# Designing an antibody against ATP synthase subunit epsilon

The target is ATP synthase F1 subunit epsilon from Vampirovibrio: MLLKIVTPERVVVETEVESFVGKTIDGMIGIQSRHIPLVTPLTVGIMSYTQNGQKYPLAVMGGLLSTDGKQVTVLTDAAELSREIDSVRATRAKERAEAELRQLSDRREIAQAQESLARALTRLKLVNGKKG

The starting antibody Fv, numbered sequentially along each chain, is: VH: QVQLQQSGAELARPGASVKLSCKATGYTFTLYLIQWVKQRPGQGMEWIGAIVPLPGTTRYTQKFKGKATLTADKSSSTAFMQLRSLASEDSAVYYCARGKTLSSSFELSYWGQGTTLTVSS VL: QAVVTQESALTTSPGETVTLTCRSSTGAVKAAHYANWVQEKPDHLFTGLIGGTSNRVPGVPARFSGSLIGDKAALTITGAQTEDEAIYFCALLYSTFWVFGGGTKLTVL

This is the structural model for those sequences.
Amino acid sequence: MLLKIVTPERVVVETEVESFVGKTIDGMIGIQSRHIPLVTPLTVGIMSYTQNGQKYPLAVMGGLLSTDGKQVTVLTDAAELSREIDSVRATRAKERAEAELRQLSDRREIAQAQESLARALTRLKLVNGKKG
Amino acid sequence: QVQLQQSGAELARPGASVKLSCKATGYTFTLYLIQWVKQRPGQGMEWIGAIVPLPGTTRYTQKFKGKATLTADKSSSTAFMQLRSLASEDSAVYYCARGKTLSSSFELSYWGQGTTLTVSS
Amino acid sequence: QAVVTQESALTTSPGETVTLTCRSSTGAVKAAHYANWVQEKPDHLFTGLIGGTSNRVPGVPARFSGSLIGDKAALTITGAQTEDEAIYFCALLYSTFWVFGGGTKLTVL
């Protein structure tokens, strides 16, 4: 099946795959050929596709997954392969979000800082834990 | 700036069909989910369904399966909703809406101005 | 199936803090419901305020905030203004389908 992962700036992935595993708020979801039609939100997390028996992880910063059984499309603001991640910038983003959380008392500002922290931690987990 | 410009008011007879439009400007149309909502006076809001313009995948609430058909025209950056077999309960204001980002595309952030449909008795 | 319930009406005064709530018939409102808050002003003018429970839509005044409080989603207006007089809808996502509450009419006197 064809996998397309698209951001406003570029097509990050466009290739034939055996499967795609995405992260939803209810857990992981696996998509293979002939899957029933589906449109679902994705959370921030490490997702993967399998090609030639090999698993390729990537960071996806939330988005929308759709499939018609022949193609899987992921629309997201950001998706990054491990080689694309600048670990210094991701570490600084983590440190900034942690510092903000220590000072914030506003529930809204805390929620925004927690989202920024989740994105930074996802990037670091991909770089530190896996090679794709 | 994101704008959703909807078609003008419609008058229809029972049993007819109508096609409502939602023209998108200020963003890349094909990338964003377009959602449709029905509001009847005093009845609140009902979510009808959504379309992903690329590749055209649709999703409907059960109540609107067979009643509504969502399509998108990439060349004009316009989403459409056709309502068939019109009845008095279809008299309502219909809105299109979009999320603020791709990562939050299912949210109801930016709204069109609405299209009033009146089904005459 | 799911029913989303809001206060039918609330009254506040300029400068006061008011909280609107949004309850799910299926249990506690969680992050998975992606609570959205939408403002309706006269002549069917709809403006998205909050998405994903707490994320303010760009351009929405800072006095609007969203949260989870107990089992409910909440919209808090800190320092209400006369222009905030409107109907406020919440919407909760159940899997991939939105369900709206009946709306809360906020009066600012």

Every structure and binding outcome described here comes from computation, not experiment.

## The heavy-chain loops and their light-chain neighbors

What does heavy-chain Leu33Phe/Thr101Gly do to the starting design, our first reference? Leu33 in CDR-H1 rests against target Leu64, and Thr101 in CDR-H3 hydrogen-bonds to target Asp77. Predicted binding is sharply reduced, and the model cannot place the antibody reliably. Glycine removes the bonding hydroxyl and phenylalanine may crowd Leu64, but either could be responsible.

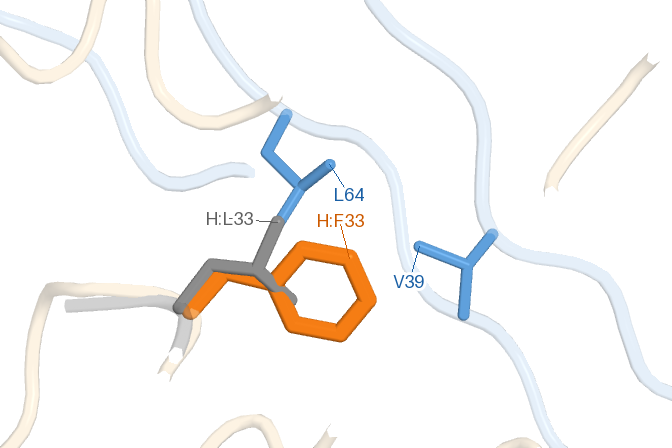
Heavy-chain Leu33Phe is shown near target Val39 and Leu64, with the old side chain gray, the new one orange and target residues blue. Here and below, any dashes link polar atoms that lie close in one sampled model; the text counts only contacts that most of the models share.

How does heavy-chain Leu102Arg/light-chain Tyr34Trp fare? Leu102 nestles among target Thr7, Pro8, Leu75 and Thr76, its backbone bonded to Asp77, while Tyr34 in CDR-L1 touches target Ile25. The candidate is far inferior by the score and has no dependable binding geometry. A long, charged arginine plausibly suits this uncharged patch poorly, though the bulkier tryptophan may contribute.

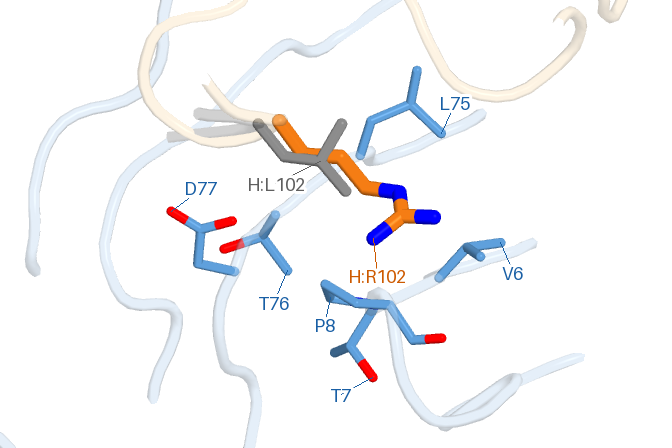
Heavy-chain Leu102Arg is shown with target Thr7, Pro8, Leu75, Thr76 and Asp77.

What follows from heavy-chain Thr57Tyr/light-chain Ala31Gly? Thr57 in CDR-H2 contacts target Val39, and Ala31 contacts target Ile25. The pair is predicted to destabilize the complex. Tyr57 reaches target Ser66, Thr67 and Asp68 but leaves Val39, and Gly31 only grazes Ile25. The new contacts apparently fail to repay the lost nonpolar ones.

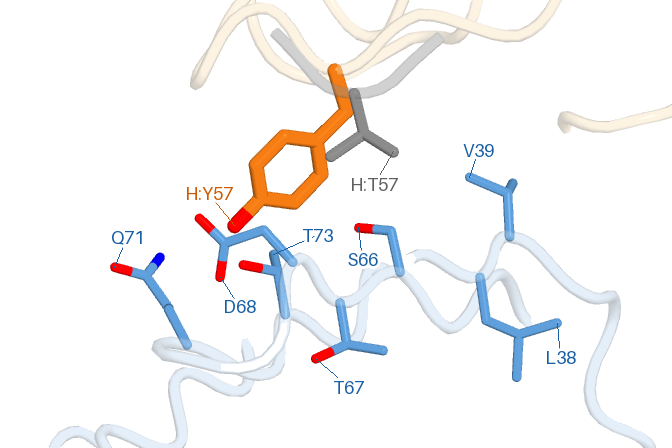
Heavy-chain Thr57Tyr is shown with target Val39, Ser66, Thr67 and Asp68.

What about heavy-chain Ser103Tyr/light-chain Tyr34Glu? Ser103 sits against target Gly62 and hydrogen-bonds to Thr76, Asp77 and the backbone of Met61, while Tyr34 lies on target Ile25. Predicted binding is greatly reduced, with no trustworthy placement. A tyrosine ring probably cannot fit where serine's small hydroxyl bonds, and glutamate adds a charge beside a nonpolar residue.

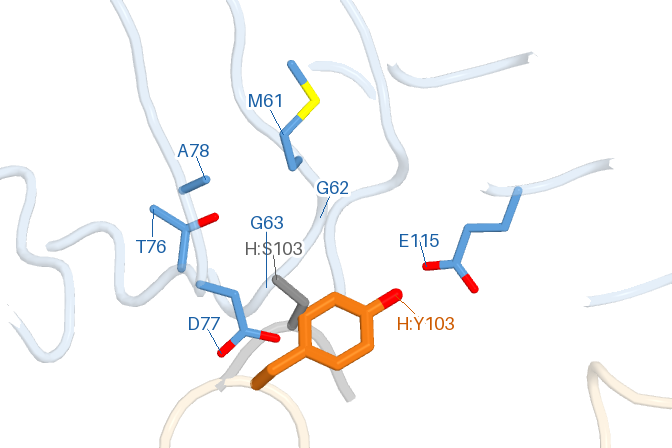
Heavy-chain Ser103Tyr is shown with target Met61, Gly62, Thr76 and Asp77.

How does heavy-chain Thr28Arg/Thr57Val/light-chain Ala32Lys compare? Thr28 in CDR-H1 has no lasting target contact, Thr57 touches target Val39, and Ala32 touches target Ile25. This candidate is superior by the score and becomes the reference. Arg28 hydrogen-bonds to the backbone of target Pro8, and Lys32 stays on Ile25. Val57 gains target Ser66, Thr67 and Asp68 while, unlike tyrosine, keeping Val39. Adding contacts while retaining old ones likely helps, although no single mutation can be credited.

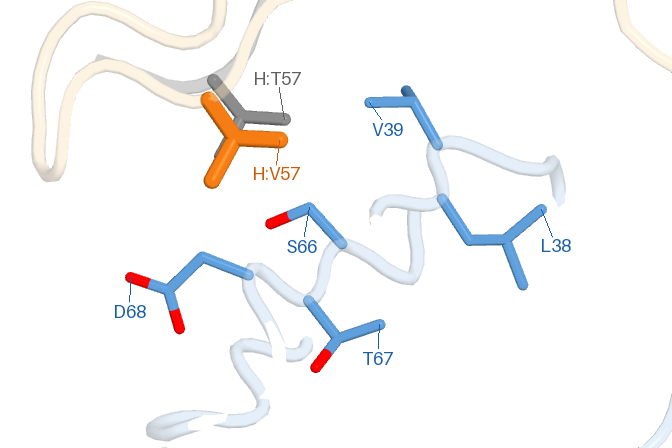
Heavy-chain Thr57Val is shown with target Val39, Ser66, Thr67 and Asp68.

## CDR-H3 and the surface around target Asp77

What happens with heavy-chain Leu31Ser/Leu102Arg? Leu31 brushes target Val6, Pro8 and Leu75, and Leu102 fills the adjoining patch beside Asp77. The mutations are predicted to destabilize the complex severely, leaving its arrangement uncertain. Arg102 has now fared badly with different partners, which points toward the arginine without clearing the serine. The candidate is set aside.

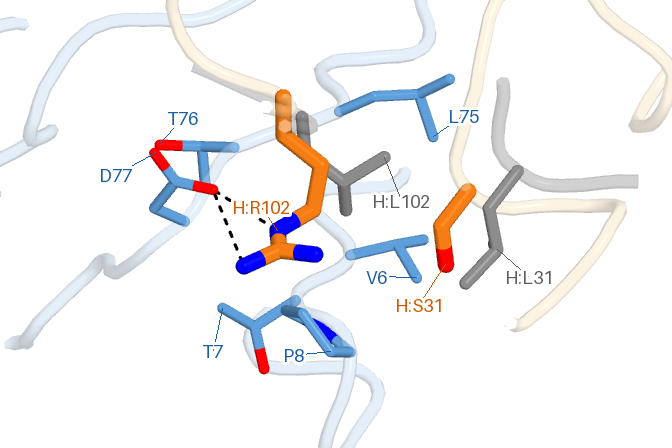
Heavy-chain Leu31Ser/Leu102Arg is shown with target Val6, Pro8, Leu75 and Asp77.

What is the effect of heavy-chain Leu102Phe/light-chain Arg56Lys? Leu102 holds the patch from target Pro8 to Asp77, and Arg56 in CDR-L2 lies near the like-charged Arg108 on a target helix. By the score, the result is far inferior. Phe102 keeps most of leucine's neighbors but loses Leu75 and the backbone bond to Asp77. Heavy-chain Thr101 also loses its bond to Asp77, and Ser103 its bonds to the target backbone at Met61 and Gly62. Since Lys56 leaves the charge pairing as it was, the likelier cause is a ring that displaces the loop.

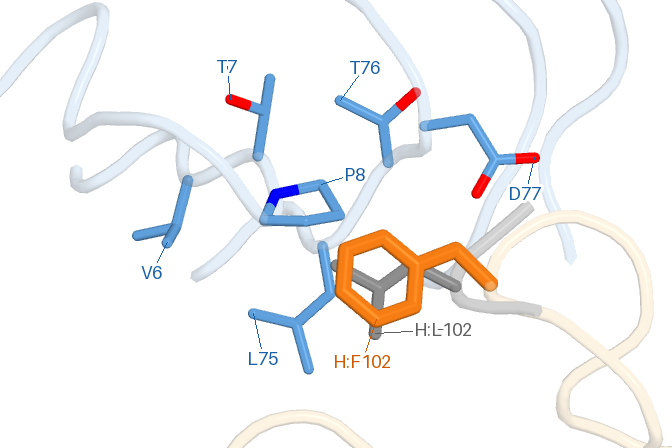
Heavy-chain Leu102Phe is shown with target Thr7, Pro8, Leu75, Thr76 and Asp77.

Where does heavy-chain Ser105Arg/Phe106Tyr lead? In CDR-H3, Ser105 lightly touches target Leu64 and Phe106 leans on target Pro41. Predicted binding is heavily reduced, and no reliable complex emerges. Both mutations add size and polarity against a nonpolar surface, which may leave a charge or hydroxyl buried without a partner.

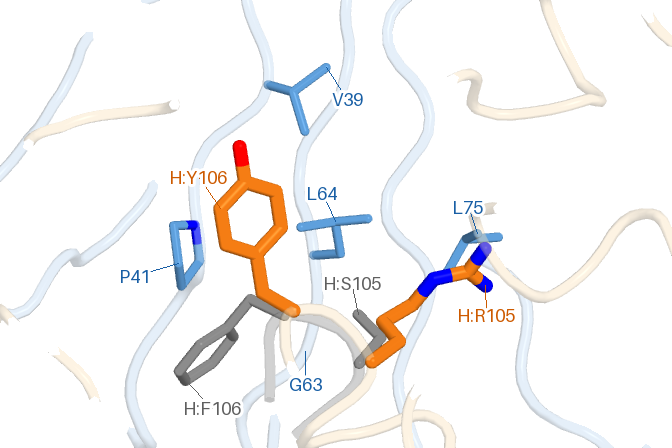
Heavy-chain Ser105Arg/Phe106Tyr is shown with target Val39, Pro41 and Leu64.

And heavy-chain Leu102Gly/Ser103Met? Leu102 covers the target's Pro8 patch, while Ser103 bonds to target Met61, Gly62 and Asp77. The candidate is far inferior to the reference by the score. Gly102 makes backbone bonds to target Gly63 and Asp77 but has no side chain to fill the patch. Met103 touches target Val44 and Gly62 without serine's hydrogen bonds, and light-chain Thr96 comes away from target Thr40. Backbone bonding alone seems unable to replace the lost side-chain fit.

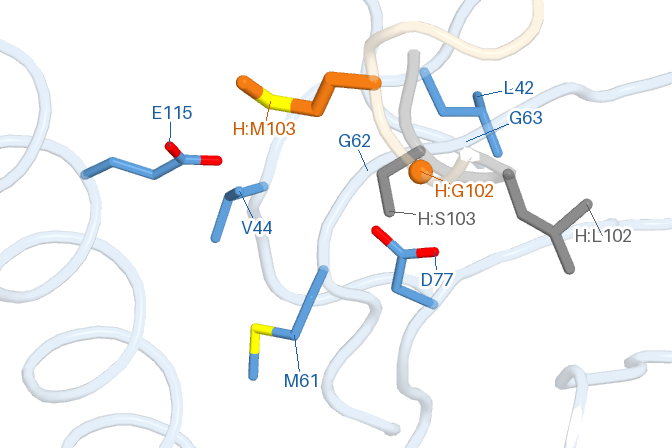
Heavy-chain Leu102Gly/Ser103Met is shown with target Val44, Gly62, Gly63 and Asp77.

What comes of heavy-chain Val52Trp/Leu102Thr? Val52 in CDR-H2 skims target Leu64, Ser66 and Leu75, and Leu102 lies against Pro8 and its neighbors. A large destabilization is predicted, with the binding mode unresolved. Tryptophan may be too big for this strand surface, and threonine too short and polar to stand in for leucine.

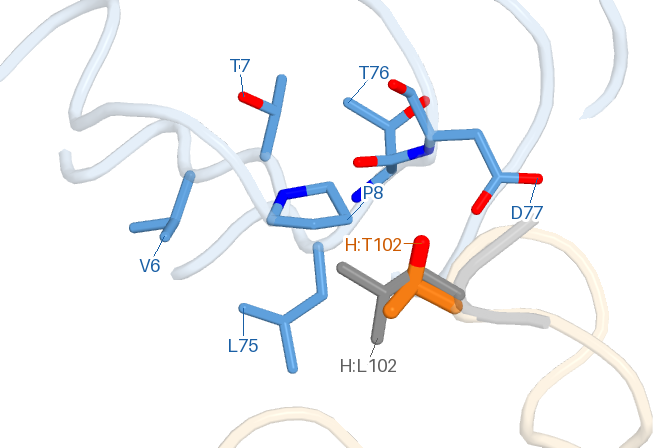
Heavy-chain Leu102Thr, laid onto the earlier design's pose, is shown with target Thr7, Pro8, Leu75 and Asp77.

## The light-chain edge and the target's strands

How does light-chain Tyr34Leu/Ser95Asn perform? Tyr34 contacts target Ile25 and Pro41, while Ser95 in CDR-L3 has no consistent partner. Predicted binding is improved, and both mutations enter the reference. Leu34 makes no steady contact, Asn95 only brushes target Asp26, and heavy-chain Ser103 loses its bond to target Gly62. These contacts do not explain the gain, but they suggest that the Tyr34 ring is dispensable.

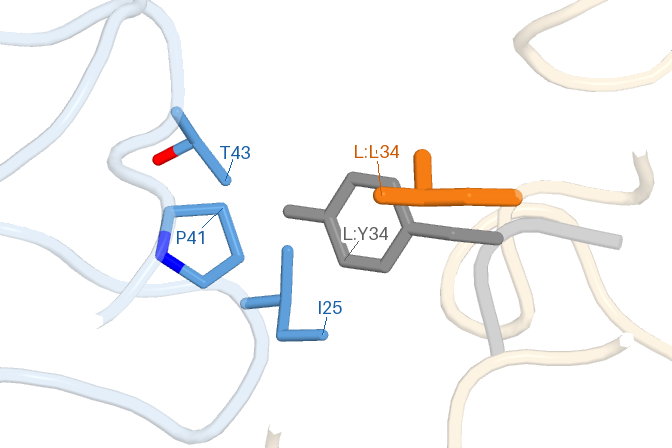
Light-chain Tyr34Leu is shown with target Ile25, Pro41 and Thr43.

What does heavy-chain Arg28Pro/Leu33Phe/light-chain Leu93Ile bring? Arg28 bonds to the backbone of target Pro8, Leu33 meets target Leu64, and Leu93 meets target Pro41. The score puts the candidate far below the reference, and its position on the target is uncertain. Proline cannot donate arginine's hydrogen bond, and Phe33 again accompanies a large loss, though the three effects cannot be separated.

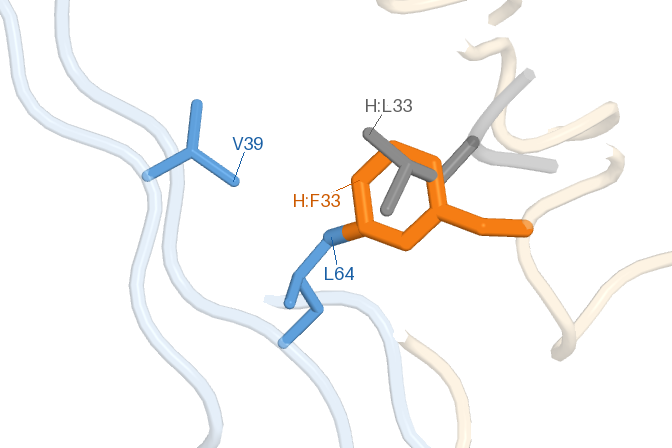
Heavy-chain Leu33Phe is shown with target Val39 and Leu64.

What changes with heavy-chain Pro55Thr/Ser105Ala? Pro55 in CDR-H2 makes glancing contact with target Thr73, and Ser105 now rests on target Leu64. The pair is predicted to stabilize the complex and is carried forward. Thr55 settles against Thr73 and hydrogen-bonds to target Ser66, while Ala105 stays on Leu64. Heavy-chain Val57 and Arg59 lose contact with target Thr67 and Val39, respectively. The gain may come from matching a hydroxyl to polar neighbors, a methyl to a leucine, or both.

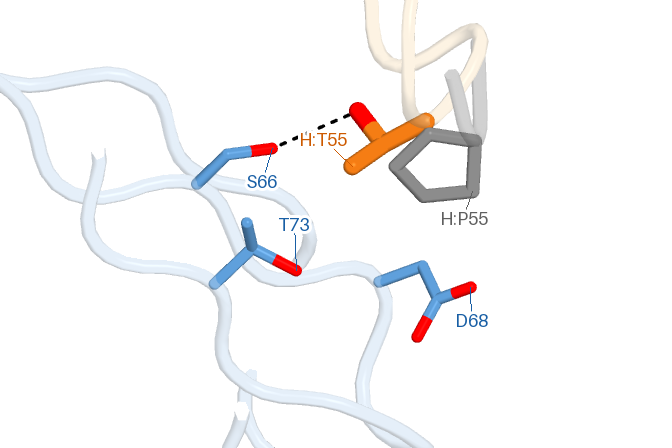
Heavy-chain Pro55Thr is shown with target Ser66, Asp68 and Thr73.

## CDR-H2 and CDR-H3 across the target's face

How does heavy-chain Val52Met/Leu54Val/Leu102Asp turn out? Val52 lies on target Val39, Leu54 grazes target Thr73 and Leu75, and Leu102 contacts target Thr7, Pro8, Thr76 and Asp77. Predicted binding is much reduced, and the model finds no convincing arrangement. Aspartate would put a negative charge beside Asp77 and remove nonpolar cover, though the CDR-H2 mutations may also matter.

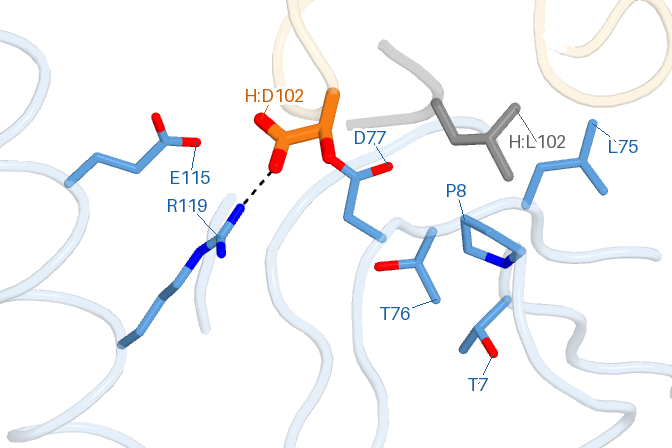
Heavy-chain Leu102Asp is shown with target Thr7, Pro8, Thr76 and Asp77.

What results from heavy-chain Arg28Pro/Leu102Trp/Phe106Leu? Arg28 and Leu102 both engage target Pro8, while Phe106 spans target Val39, Thr40, Pro41 and Leu64. This candidate is far inferior by the score, with no reliable placement, so the reference stands. Proline forfeits a hydrogen bond, tryptophan probably overfills its site, and leucine offers less surface than phenylalanine.

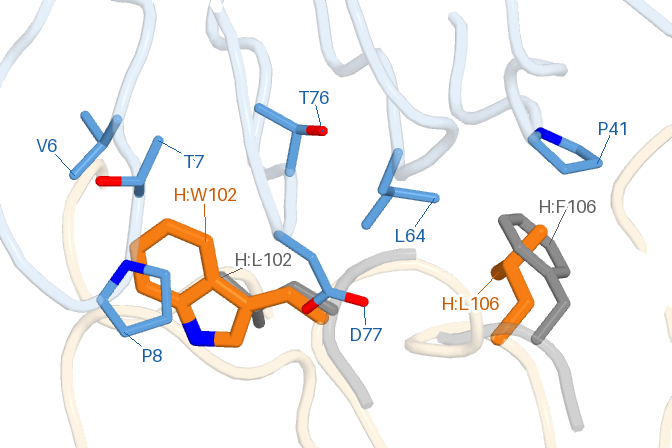
Heavy-chain Leu102Trp/Phe106Leu is shown with target Pro8, Pro41, Leu64 and Asp77.

## What this target wants from a binder

The best design carries heavy-chain Thr28Arg/Pro55Thr/Thr57Val/Ser105Ala and light-chain Ala32Lys/Tyr34Leu/Ser95Asn. It is far superior to the start by the score, and its interface is predicted with confidence.

Its sequence is: VH: QVQLQQSGAELARPGASVKLSCKATGYRFTLYLIQWVKQRPGQGMEWIGAIVPLTGVTRYTQKFKGKATLTADKSSSTAFMQLRSLASEDSAVYYCARGKTLSSAFELSYWGQGTTLTVSS VL: QAVVTQESALTTSPGETVTLTCRSSTGAVKAKHLANWVQEKPDHLFTGLIGGTSNRVPGVPARFSGSLIGDKAALTITGAQTEDEAIYFCALLYNTFWVFGGGTKLTVL

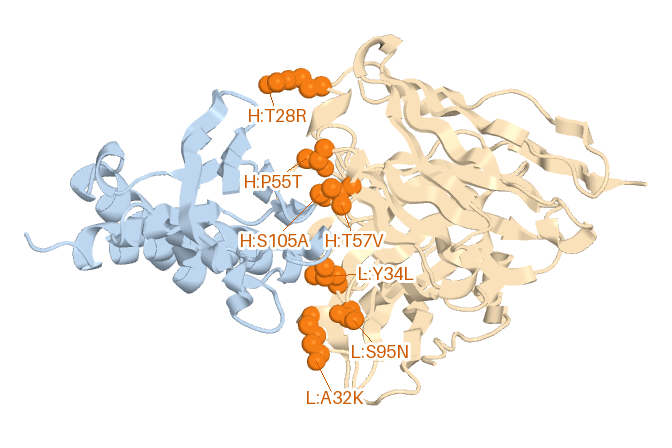
The whole final complex is shown with the target pale blue, the binder pale orange and side chains that differ from the start as orange spheres.

The predictions favor an intact CDR-H3 core. Heavy-chain Thr101 and Ser103 supply small hydroxyl side chains that bond around target Asp77, and Leu102 supplies a medium aliphatic one against Thr7, Pro8 and Thr76. Every candidate replacing these residues fares much worse, although each also carries another mutation. Alongside them, small Ala105 and aromatic Phe106 of the heavy chain cover the nonpolar surface at target Val39, Pro41 and Leu64.

Around this core, the predictions favor compact nonpolar heavy-chain Val52 and Val57 on target Val39, a hydroxyl at heavy-chain 55 for target Ser66, and a long hydrogen-bond donor at heavy-chain 28 for the Pro8 backbone. Light-chain Lys32 suits its site, lying along target Ile25 and forming a salt bridge with Asp26 in the final model, while light-chain Thr96 rests on target Thr40.

The predictions argue against charge, rings or shorter side chains at heavy-chain 102, larger residues at heavy-chain 33, 52, 103 and 105, and rim contacts gained at the expense of existing packing.